# Design review of an antibody Fv against a TfoX/Sxy family protein

The surface covered by the binder joined two patches of a TfoX/Sxy family protein from an Omnitrophica bacterium. One was a loop running into a helix near the N-terminus, and the other a stretch of helix and loop around a neighbouring tryptophan and arginine.

Target sequence: MTHKIRNLGPVSMEWLNAVGVFTLDDLKRQGAVKVYQKTKDKRFNVSLNLLYAMEAAVRNIDWRALPLAVKQELKDKVQ

Starting Fv: VH: EVQLVQSGAEVKKPGESLKISCKGSGYTFTDDNIGWVRQMPGKGLEWMGIIFPYNNIIRYSPSFQGQVTISADKSISTAYLQWSSLKASDTAMYYCARDDDDIFAFDFWGQGTLVTVSS VL: DIVMTQSPDSLAVSLGERATINCKSSQSLLDPDGAINLLAWYQQKPGQPPKLLIYWASTRASGVPDRFSGSGSGTDFTLTISSLQAEDVAVYYCQQSVELPLTFGQGTKVEIK

In silico complex, binder last:
Amino acid sequence: MTHKIRNLGPVSMEWLNAVGVFTLDDLKRQGAVKVYQKTKDKRFNVSLNLLYAMEAAVRNIDWRALPLAVKQELKDKVQ
Amino acid sequence: EVQLVQSGAEVKKPGESLKISCKGSGYTFTDDNIGWVRQMPGKGLEWMGIIFPYNNIIRYSPSFQGQVTISADKSISTAYLQWSSLKASDTAMYYCARDDDDIFAFDFWGQGTLVTVSS
Amino acid sequence: DIVMTQSPDSLAVSLGERATINCKSSQSLLDPDGAINLLAWYQQKPGQPPKLLIYWASTRASGVPDRFSGSGSGTDFTLTISSLQAEDVAVYYCQQSVELPLTFGQGTKVEIK
């Protein structure tokens, strides 16, 4: 439980752990879209902000700084 | 102990350039972000943009994109707001404020820089 | 963009009485965890910069008197001043910090009746 991922709090990390994502490297390997879909498939109460937070974490930036074009691409991939 | 000290009031003419500053002290400058907020005379608060000094990322409000330039010099813990060509409508109070990376709120504010642009 | 709408625009309250200010957001202000509302309240007295009062919808900032409290969740939020003091005459702003552009409410002016 010493693995922290930027932008993600304890609740998000519980969701990620439940789908086999424990570290930033795990998240990078699967990608934000795939991990997001897995958390939704588990019926966790996730939002698009989780999707953006995971992608921003992969890029090592604050999720609020994620470019609008990237947010739109991610949104299109999960809807 | 956290302080944001802004440069002094400015009186300018239309078409002139201006760069105002916001010096942070009492904290590690790259740990938190600096937002710029405009307040026109008698009006409310308007977010202009933010710099994330850790990654040198700058984001603007759509209303201010292309109108101003936000920058920082990390070596002196100072953020800047600048105009290449001032307009009379730029007359306002300008605040810098620290966007705290833990609480996500503007927890410390500069004293403000009054910019007056008149013919 | 998240639109922040305050009500009322101005409010006159007798000394020692309760002042209530409402703020509505056009979208949820929950953080990525879905646990924290990223909503702040600021006080701006005449001639002064804004001052943080409340963050996370209900947490008082350091040094803020107990008479100030925040409540609400999702899209509906309230700032309450339980017993208005003379020094509380100010304009109050709500602000969301969940997505850029960061946005403020239009402000609520509080005066003594």

All structures were computed, and every change in binding reflects a prediction model's assessment of the interface, not a measurement. Binder residues are marked HC (heavy chain) or LC (light chain) and numbered sequentially along each chain; unmarked residues belong to the target.

1. The first variant put methionine in place of HC Phe52, glutamate in place of HC Ile57, lysine in place of HC Arg59 and tyrosine in place of HC Phe104. Together the old residues had covered the target from Ile61 to Ala65. The result was likely a far poorer binder than the starting design. It could not be placed reliably on the target, so the cause stayed unclear.

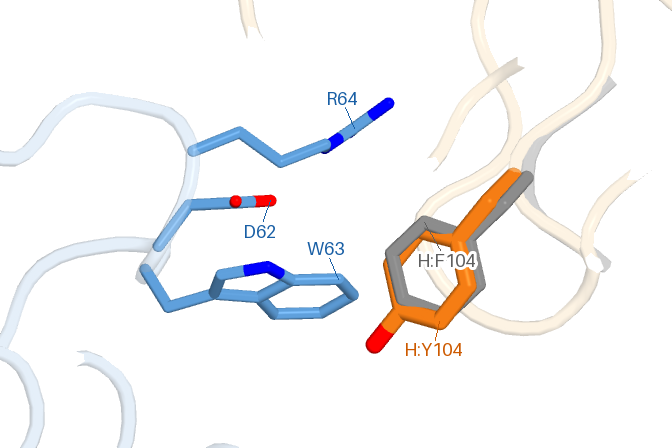
Tyrosine in place of HC Phe104, overlaid on the earlier pose near Trp63 and Arg64, with the old side chain gray, the new one orange and target residues blue. Only one of the repeated predictions is pictured each time, with dashes for its possible hydrogen bonds; the text counts only contacts that most of the models share.

2. Leucine went in place of HC Phe52, histidine in place of HC Asn55, tyrosine in place of LC Asp33 and phenylalanine in place of LC Leu38. The HC pair had lain along Asn60 to Asp62, LC Leu38 had touched Trp63, and LC Asp33 had hydrogen-bonded to the backbone of Gly9, Val11 and Ser12. Carrying these mutations, the binder was predicted to attach far less firmly. No dependable pose emerged. Aspartate suits the exposed backbone amides at the start of a helix, so its loss may have contributed.

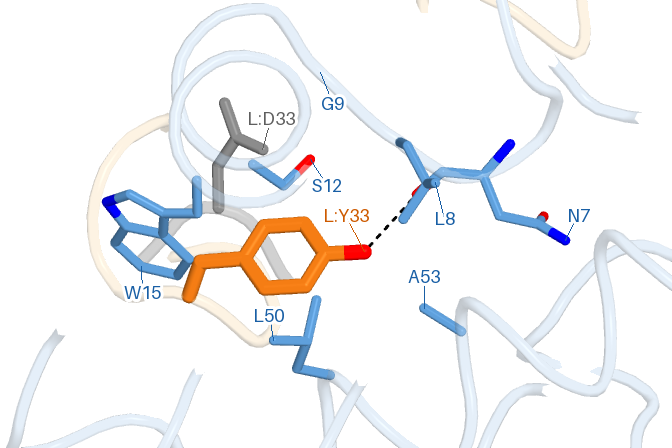
Tyrosine in place of LC Asp33, with Gly9, Ser12 and Trp15.

3. Tyrosine was tried in place of LC Leu100, which had rested against Arg64. The mutation likely disfavored complex formation strongly. The ring reached both Arg64 and Ala65, and the LC Ser97 backbone gained a hydrogen bond to Arg64, so the contacts did not explain the loss.

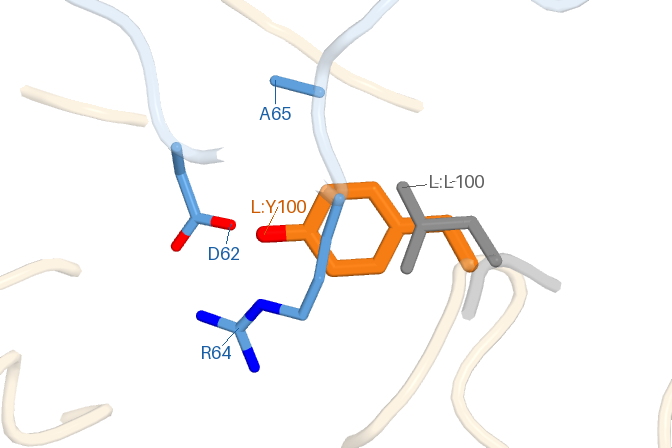
Tyrosine in place of LC Leu100, with Asp62, Arg64 and Ala65.

4. This variant had tyrosine in place of HC Asn55, which had grazed Arg6, Asn60 and Ile61, and leucine in place of LC Asp33 at the helix start. In brief, the prediction was much worse. The model found no convincing arrangement. A leucine side chain cannot accept hydrogen bonds, a plausible cause, though the tyrosine may have shared the blame.

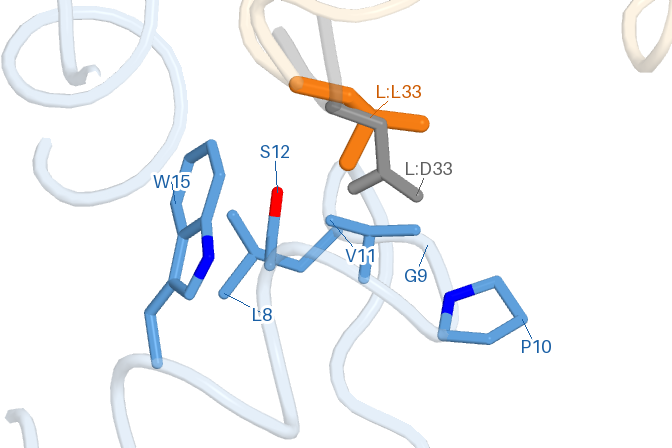
Leucine in place of LC Asp33, with Gly9, Val11 and Ser12.

5. Leucine went in place of HC Ile57, valine in place of HC Phe104, methionine in place of LC Leu30 and isoleucine in place of LC Val98. The HC residues had touched Ile61, Trp63 and Arg64, while the LC residues had bonded through their backbones to Asn49 and Trp63, respectively. For this variant, binding probably deteriorated. Most contacts survived, but HC Val104 no longer reached Arg64, suggesting that the larger aromatic side chain had been useful.

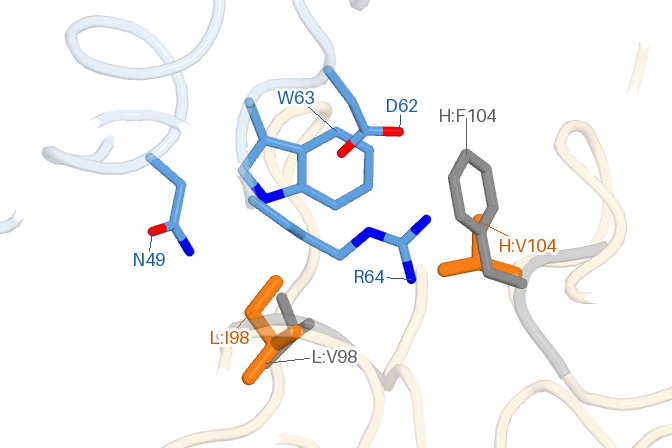
Isoleucine in place of LC Val98 and valine in place of HC Phe104, with Trp63 and Arg64.

6. The mutations were tyrosine in place of HC Asp99, proline in place of LC Asp33, glutamine in place of LC Glu99 and valine in place of LC Leu102. HC Asp99 had formed a salt bridge with Arg64, LC Asp33 had held the helix start, and the other two had brushed Arg64. This was likely a much poorer binder than the running best. Its position was uncertain, but removing polar anchors from both patches could account for the decline.

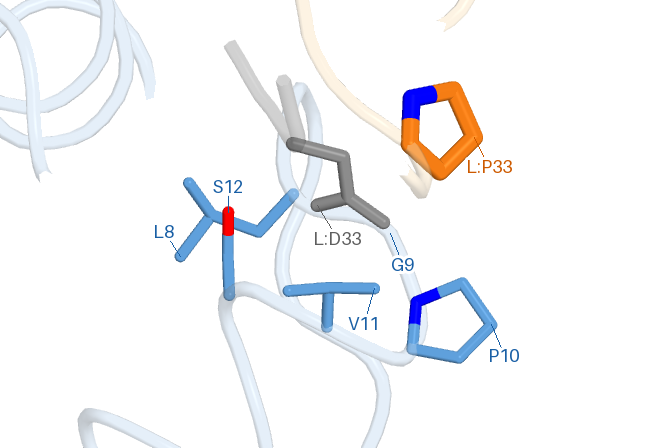
Proline in place of LC Asp33, overlaid on the earlier pose beside Leu8 through Ser12.

7. Arginine went in place of HC Tyr54, aspartate in place of HC Asn56, glutamate in place of HC Asp99 and tyrosine in place of HC Asp102. HC Tyr54 had skimmed Arg6 and Asn60, HC Asp99 had paired with Arg64, and the others had no lasting contact. So altered, the binder was expected to attach about as firmly, and the mutations were not kept. Glutamate preserved the salt bridge, while HC Arg54 lay against the like-charged Arg6. New hydrogen bonds to Arg6 and Arg64 may have offset that repulsion and a lost bond to Asn49.

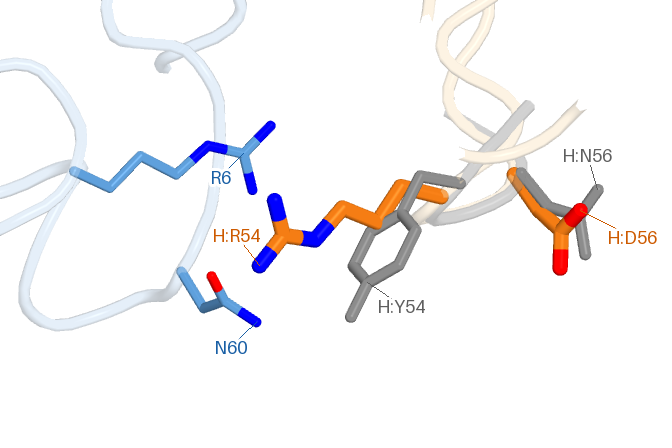
Arginine in place of HC Tyr54 and aspartate in place of HC Asn56, with Arg6 and Asn60.

8. This variant had alanine in place of LC Asp33, isoleucine in place of both LC Leu38 and LC Leu100, and lysine in place of LC Glu99. The aspartate had bound the helix start, the leucines had met Trp63 and Arg64, and the glutamate had lightly touched Arg64 and Lys71. The set likely disfavored complex formation heavily. No trustworthy pose resulted; lost hydrogen bonds and a positive charge near basic residues were both possible causes.

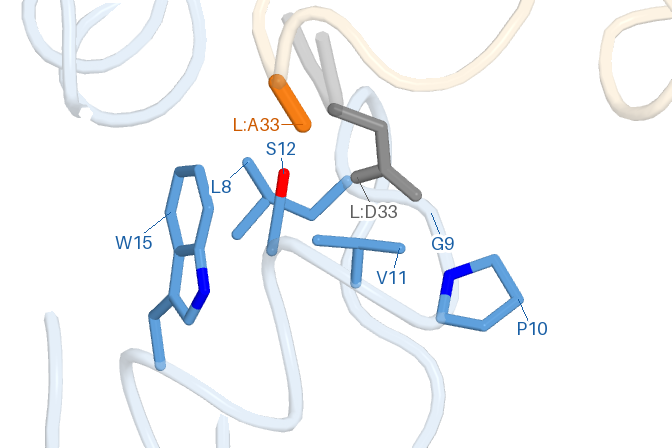
Alanine in place of LC Asp33, with Gly9, Val11 and Ser12.

9. Aspartate went in place of HC Asn55, on the fringe of Arg6, Asn60 and Ile61, and glutamate in place of HC Asp99, the partner of Arg64. In a word, the prediction was better, and this became the running best. HC Asp55 formed a salt bridge with Arg6, leaned on Ile61 and hydrogen-bonded to the Asp62 backbone, while HC Glu99 kept the bridge to Arg64. LC Ser97 gained a backbone bond to Arg64, and LC Val98 lost its own to Trp63. The new charge pair seemed the likeliest reason, although neither mutation was tested alone.

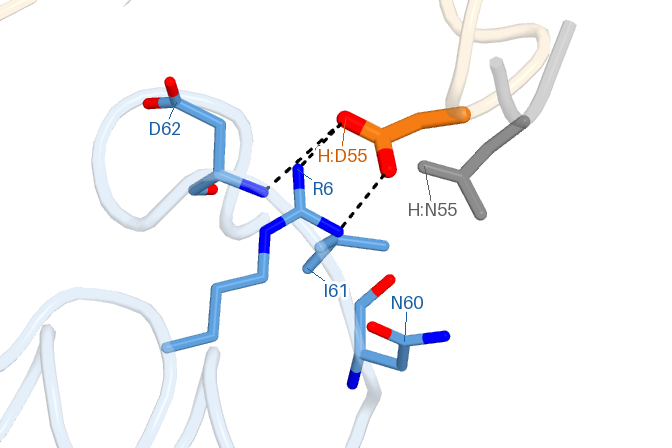
Aspartate in place of HC Asn55, with Arg6, Ile61 and Asp62.

10. On that background, leucine went in place of HC Ile57, which had touched Ile61 and Ala65, and tryptophan in place of LC Asp33 at the helix start. Binding probably deteriorated sharply. Tryptophan lay along Asn7 to Gly9 and bonded to Ser12 only backbone to backbone, while leucine lost Ala65. Added bulk apparently did not make up for the aspartate's hydrogen bonds.

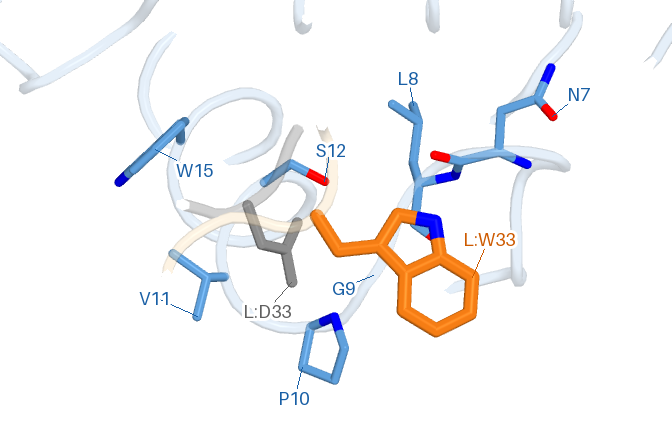
Tryptophan in place of LC Asp33, with Asn7 through Ser12.

11. Phenylalanine went in place of HC Arg59, leucine in place of HC Glu99, threonine in place of LC Asp33 and aspartate in place of LC Ser97. The old residues had made polar contacts with Ala65, Arg64 and the helix start. The variant was likely a far poorer binder than the running best. Its placement was unresolved, perhaps because so much polar pairing changed at once.

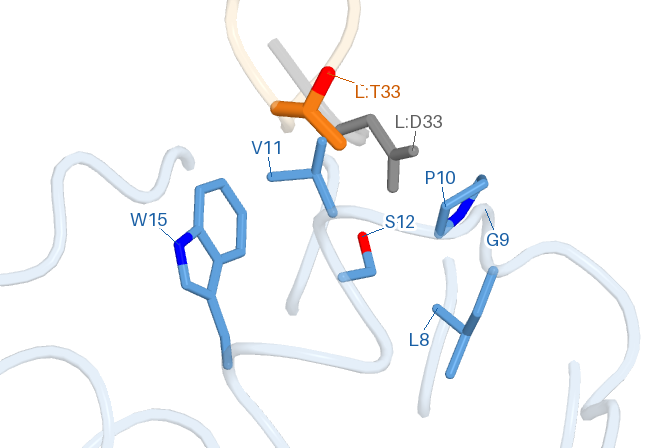
Threonine in place of LC Asp33, overlaid on the earlier pose near Gly9, Val11 and Ser12.

12. Tryptophan was tried in place of HC Ile103, which had no persistent contact with the target. Carrying it, the binder was predicted to attach much less firmly. The tryptophan found no regular partner either, leaving the result unexplained.

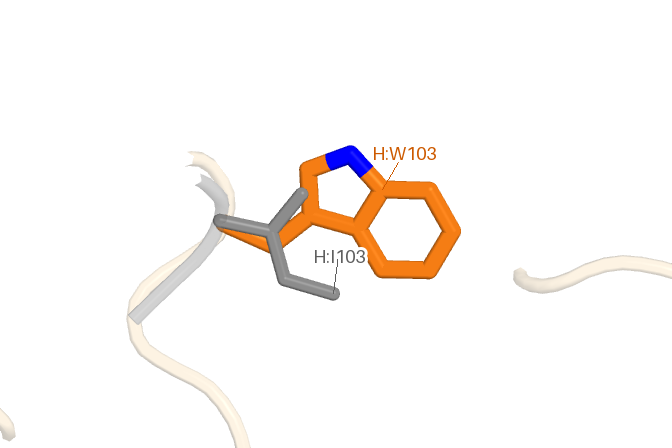
Tryptophan in place of HC Ile103, with no target residue near enough to draw.

13. Serine went in place of HC Arg59, which had hydrogen-bonded to the Ala65 backbone. This likely disfavored complex formation by a wide margin. Serine only grazed Asp62, and the binder shifted, moving HC Phe52 from Asp62 and Ala65 to Lys4 and Arg6. The arginine's long reach had probably helped hold the binder in register.

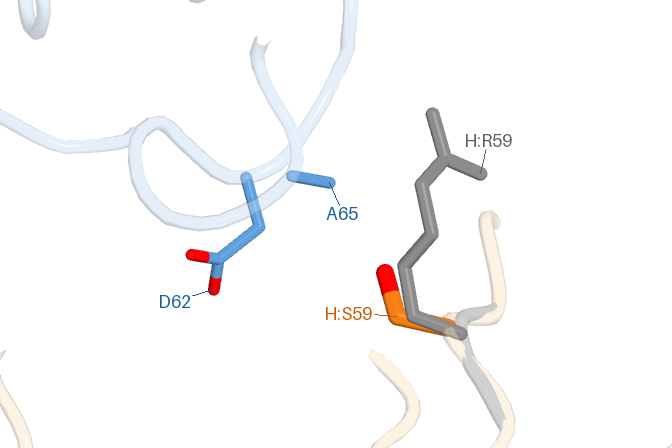
Serine in place of HC Arg59 near Asp62 and Ala65, with the old binder overlaid on the new pose.

14. This variant put leucine in place of HC Phe52, glycine in place of HC Ile57, histidine in place of HC Phe104 and tyrosine in place of LC Leu38, all of which had lain against the stretch from Ile61 to Ala65. Summed up, the prediction was far worse. The binder sat differently, with HC Leu52 on Lys4 and Arg6. HC His104 and LC Tyr38 hydrogen-bonded to Trp63 and Asn49, respectively, which apparently could not replace the original hydrophobic fit.

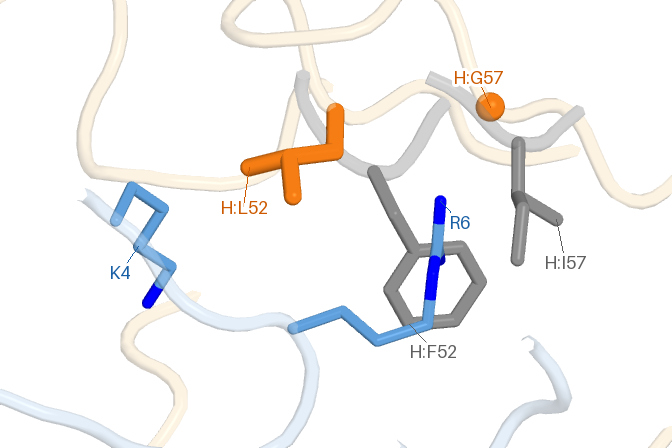
Leucine in place of HC Phe52 and glycine in place of HC Ile57 near Lys4 and Arg6, with the old binder overlaid on the new pose.

15. Leucine went in place of HC Pro53, which had no stable contact with the target. For this variant, binding probably improved, and it became the running best. Leucine also stayed clear of the target, though the LC Val98 backbone regained its bond to Trp63. Removing proline may have let CDR-H2 settle more favorably, but the contacts did not establish this.

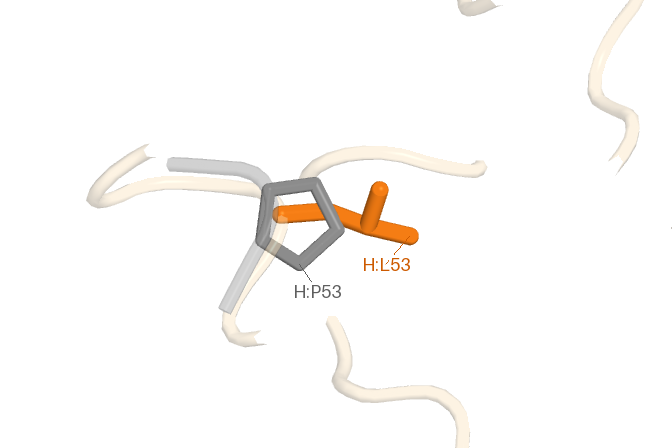
Leucine in place of HC Pro53, with no target residue near enough to draw.

16. Arginine went in place of HC Tyr54, which by now rested on Arg6, and asparagine in place of LC Asp33 at the helix start. The variant was likely on par with the running best and was not kept. Arginine stayed against Arg6, and asparagine retained hydrogen bonds to Gly9 and Ser12, though not Val11; LC Leu30 lost its bond to Asn49. Asparagine's similar shape and ability to accept hydrogen bonds probably let it stand in.

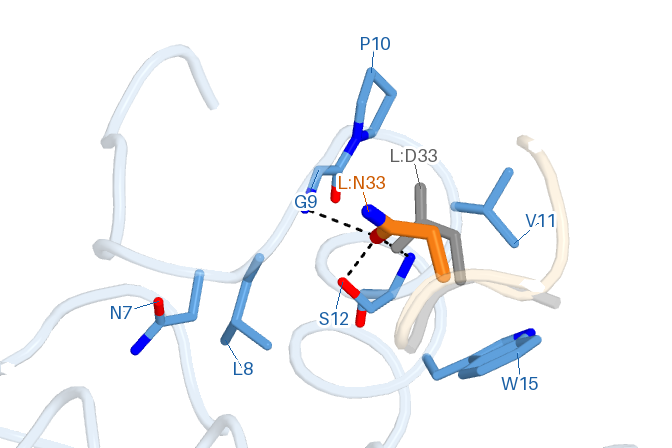
Asparagine in place of LC Asp33, with Gly9, Val11 and Ser12.

17. Arginine went in place of HC Tyr54, tryptophan in place of HC Ile103, serine in place of LC Ala35 and lysine in place of LC Ile36. Only the tyrosine had held a steady contact, with Arg6. With these mutations the binder was predicted to attach more firmly, and all were kept. HC Arg54 lay against Arg6, LC Ser35 brushed Val11, and the other two made no lasting contact. HC Asp101 no longer sat close to Asp62, which may have eased repulsion. No single mutation could be credited, and the contacts did not show why the tryptophan, harmful alone, was tolerated here.

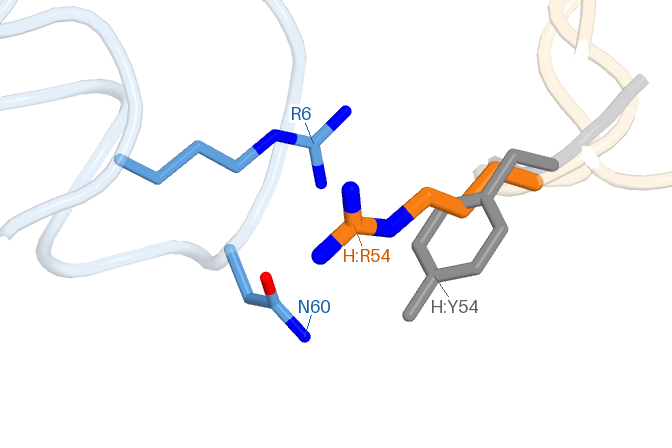
Arginine in place of HC Tyr54, with Arg6 and Asn60.

Variant 17 was the best overall, with a confidently modelled interface and far better predicted binding than the start. It carried HC Leu53, HC Arg54, HC Asp55, HC Glu99, HC Trp103, LC Ser35 and LC Lys36.

Final Fv: VH: EVQLVQSGAEVKKPGESLKISCKGSGYTFTDDNIGWVRQMPGKGLEWMGIIFLRDNIIRYSPSFQGQVTISADKSISTAYLQWSSLKASDTAMYYCAREDDDWFAFDFWGQGTLVTVSS VL: DIVMTQSPDSLAVSLGERATINCKSSQSLLDPDGSKNLLAWYQQKPGQPPKLLIYWASTRASGVPDRFSGSGSGTDFTLTISSLQAEDVAVYYCQQSVELPLTFGQGTKVEIK

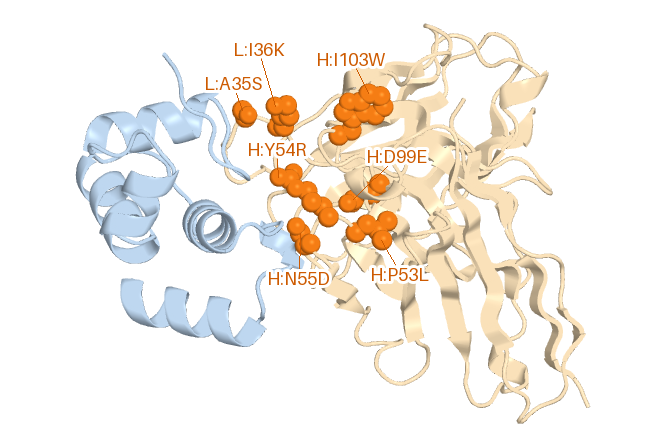
The whole final complex, with the target pale blue, the binder pale orange and side chains that differ from the start as orange spheres.

The predictions favored acidic side chains facing the target's arginines, with aspartate at HC 55 for Arg6 and glutamate or aspartate at HC 99 for Arg64. At the helix start they favored a compact hydrogen-bond acceptor at LC 33, either aspartate or asparagine, and at the Ala65 backbone the long side chain of HC Arg59. Hydrophobic cover from Ile61 to Ala65 came from HC Phe52, HC Ile57, HC Phe104, LC Pro32, LC Leu38 and LC Leu100, and leucine at HC 53 helped without steady contact.

The clearest things to avoid were serine at HC 59, tyrosine at LC 100 and tryptophan at HC 103 on its own. Every variant with anything but aspartate or asparagine at LC 33, or lacking either interface phenylalanine, was also predicted to bind more weakly, although those mutations always came with others.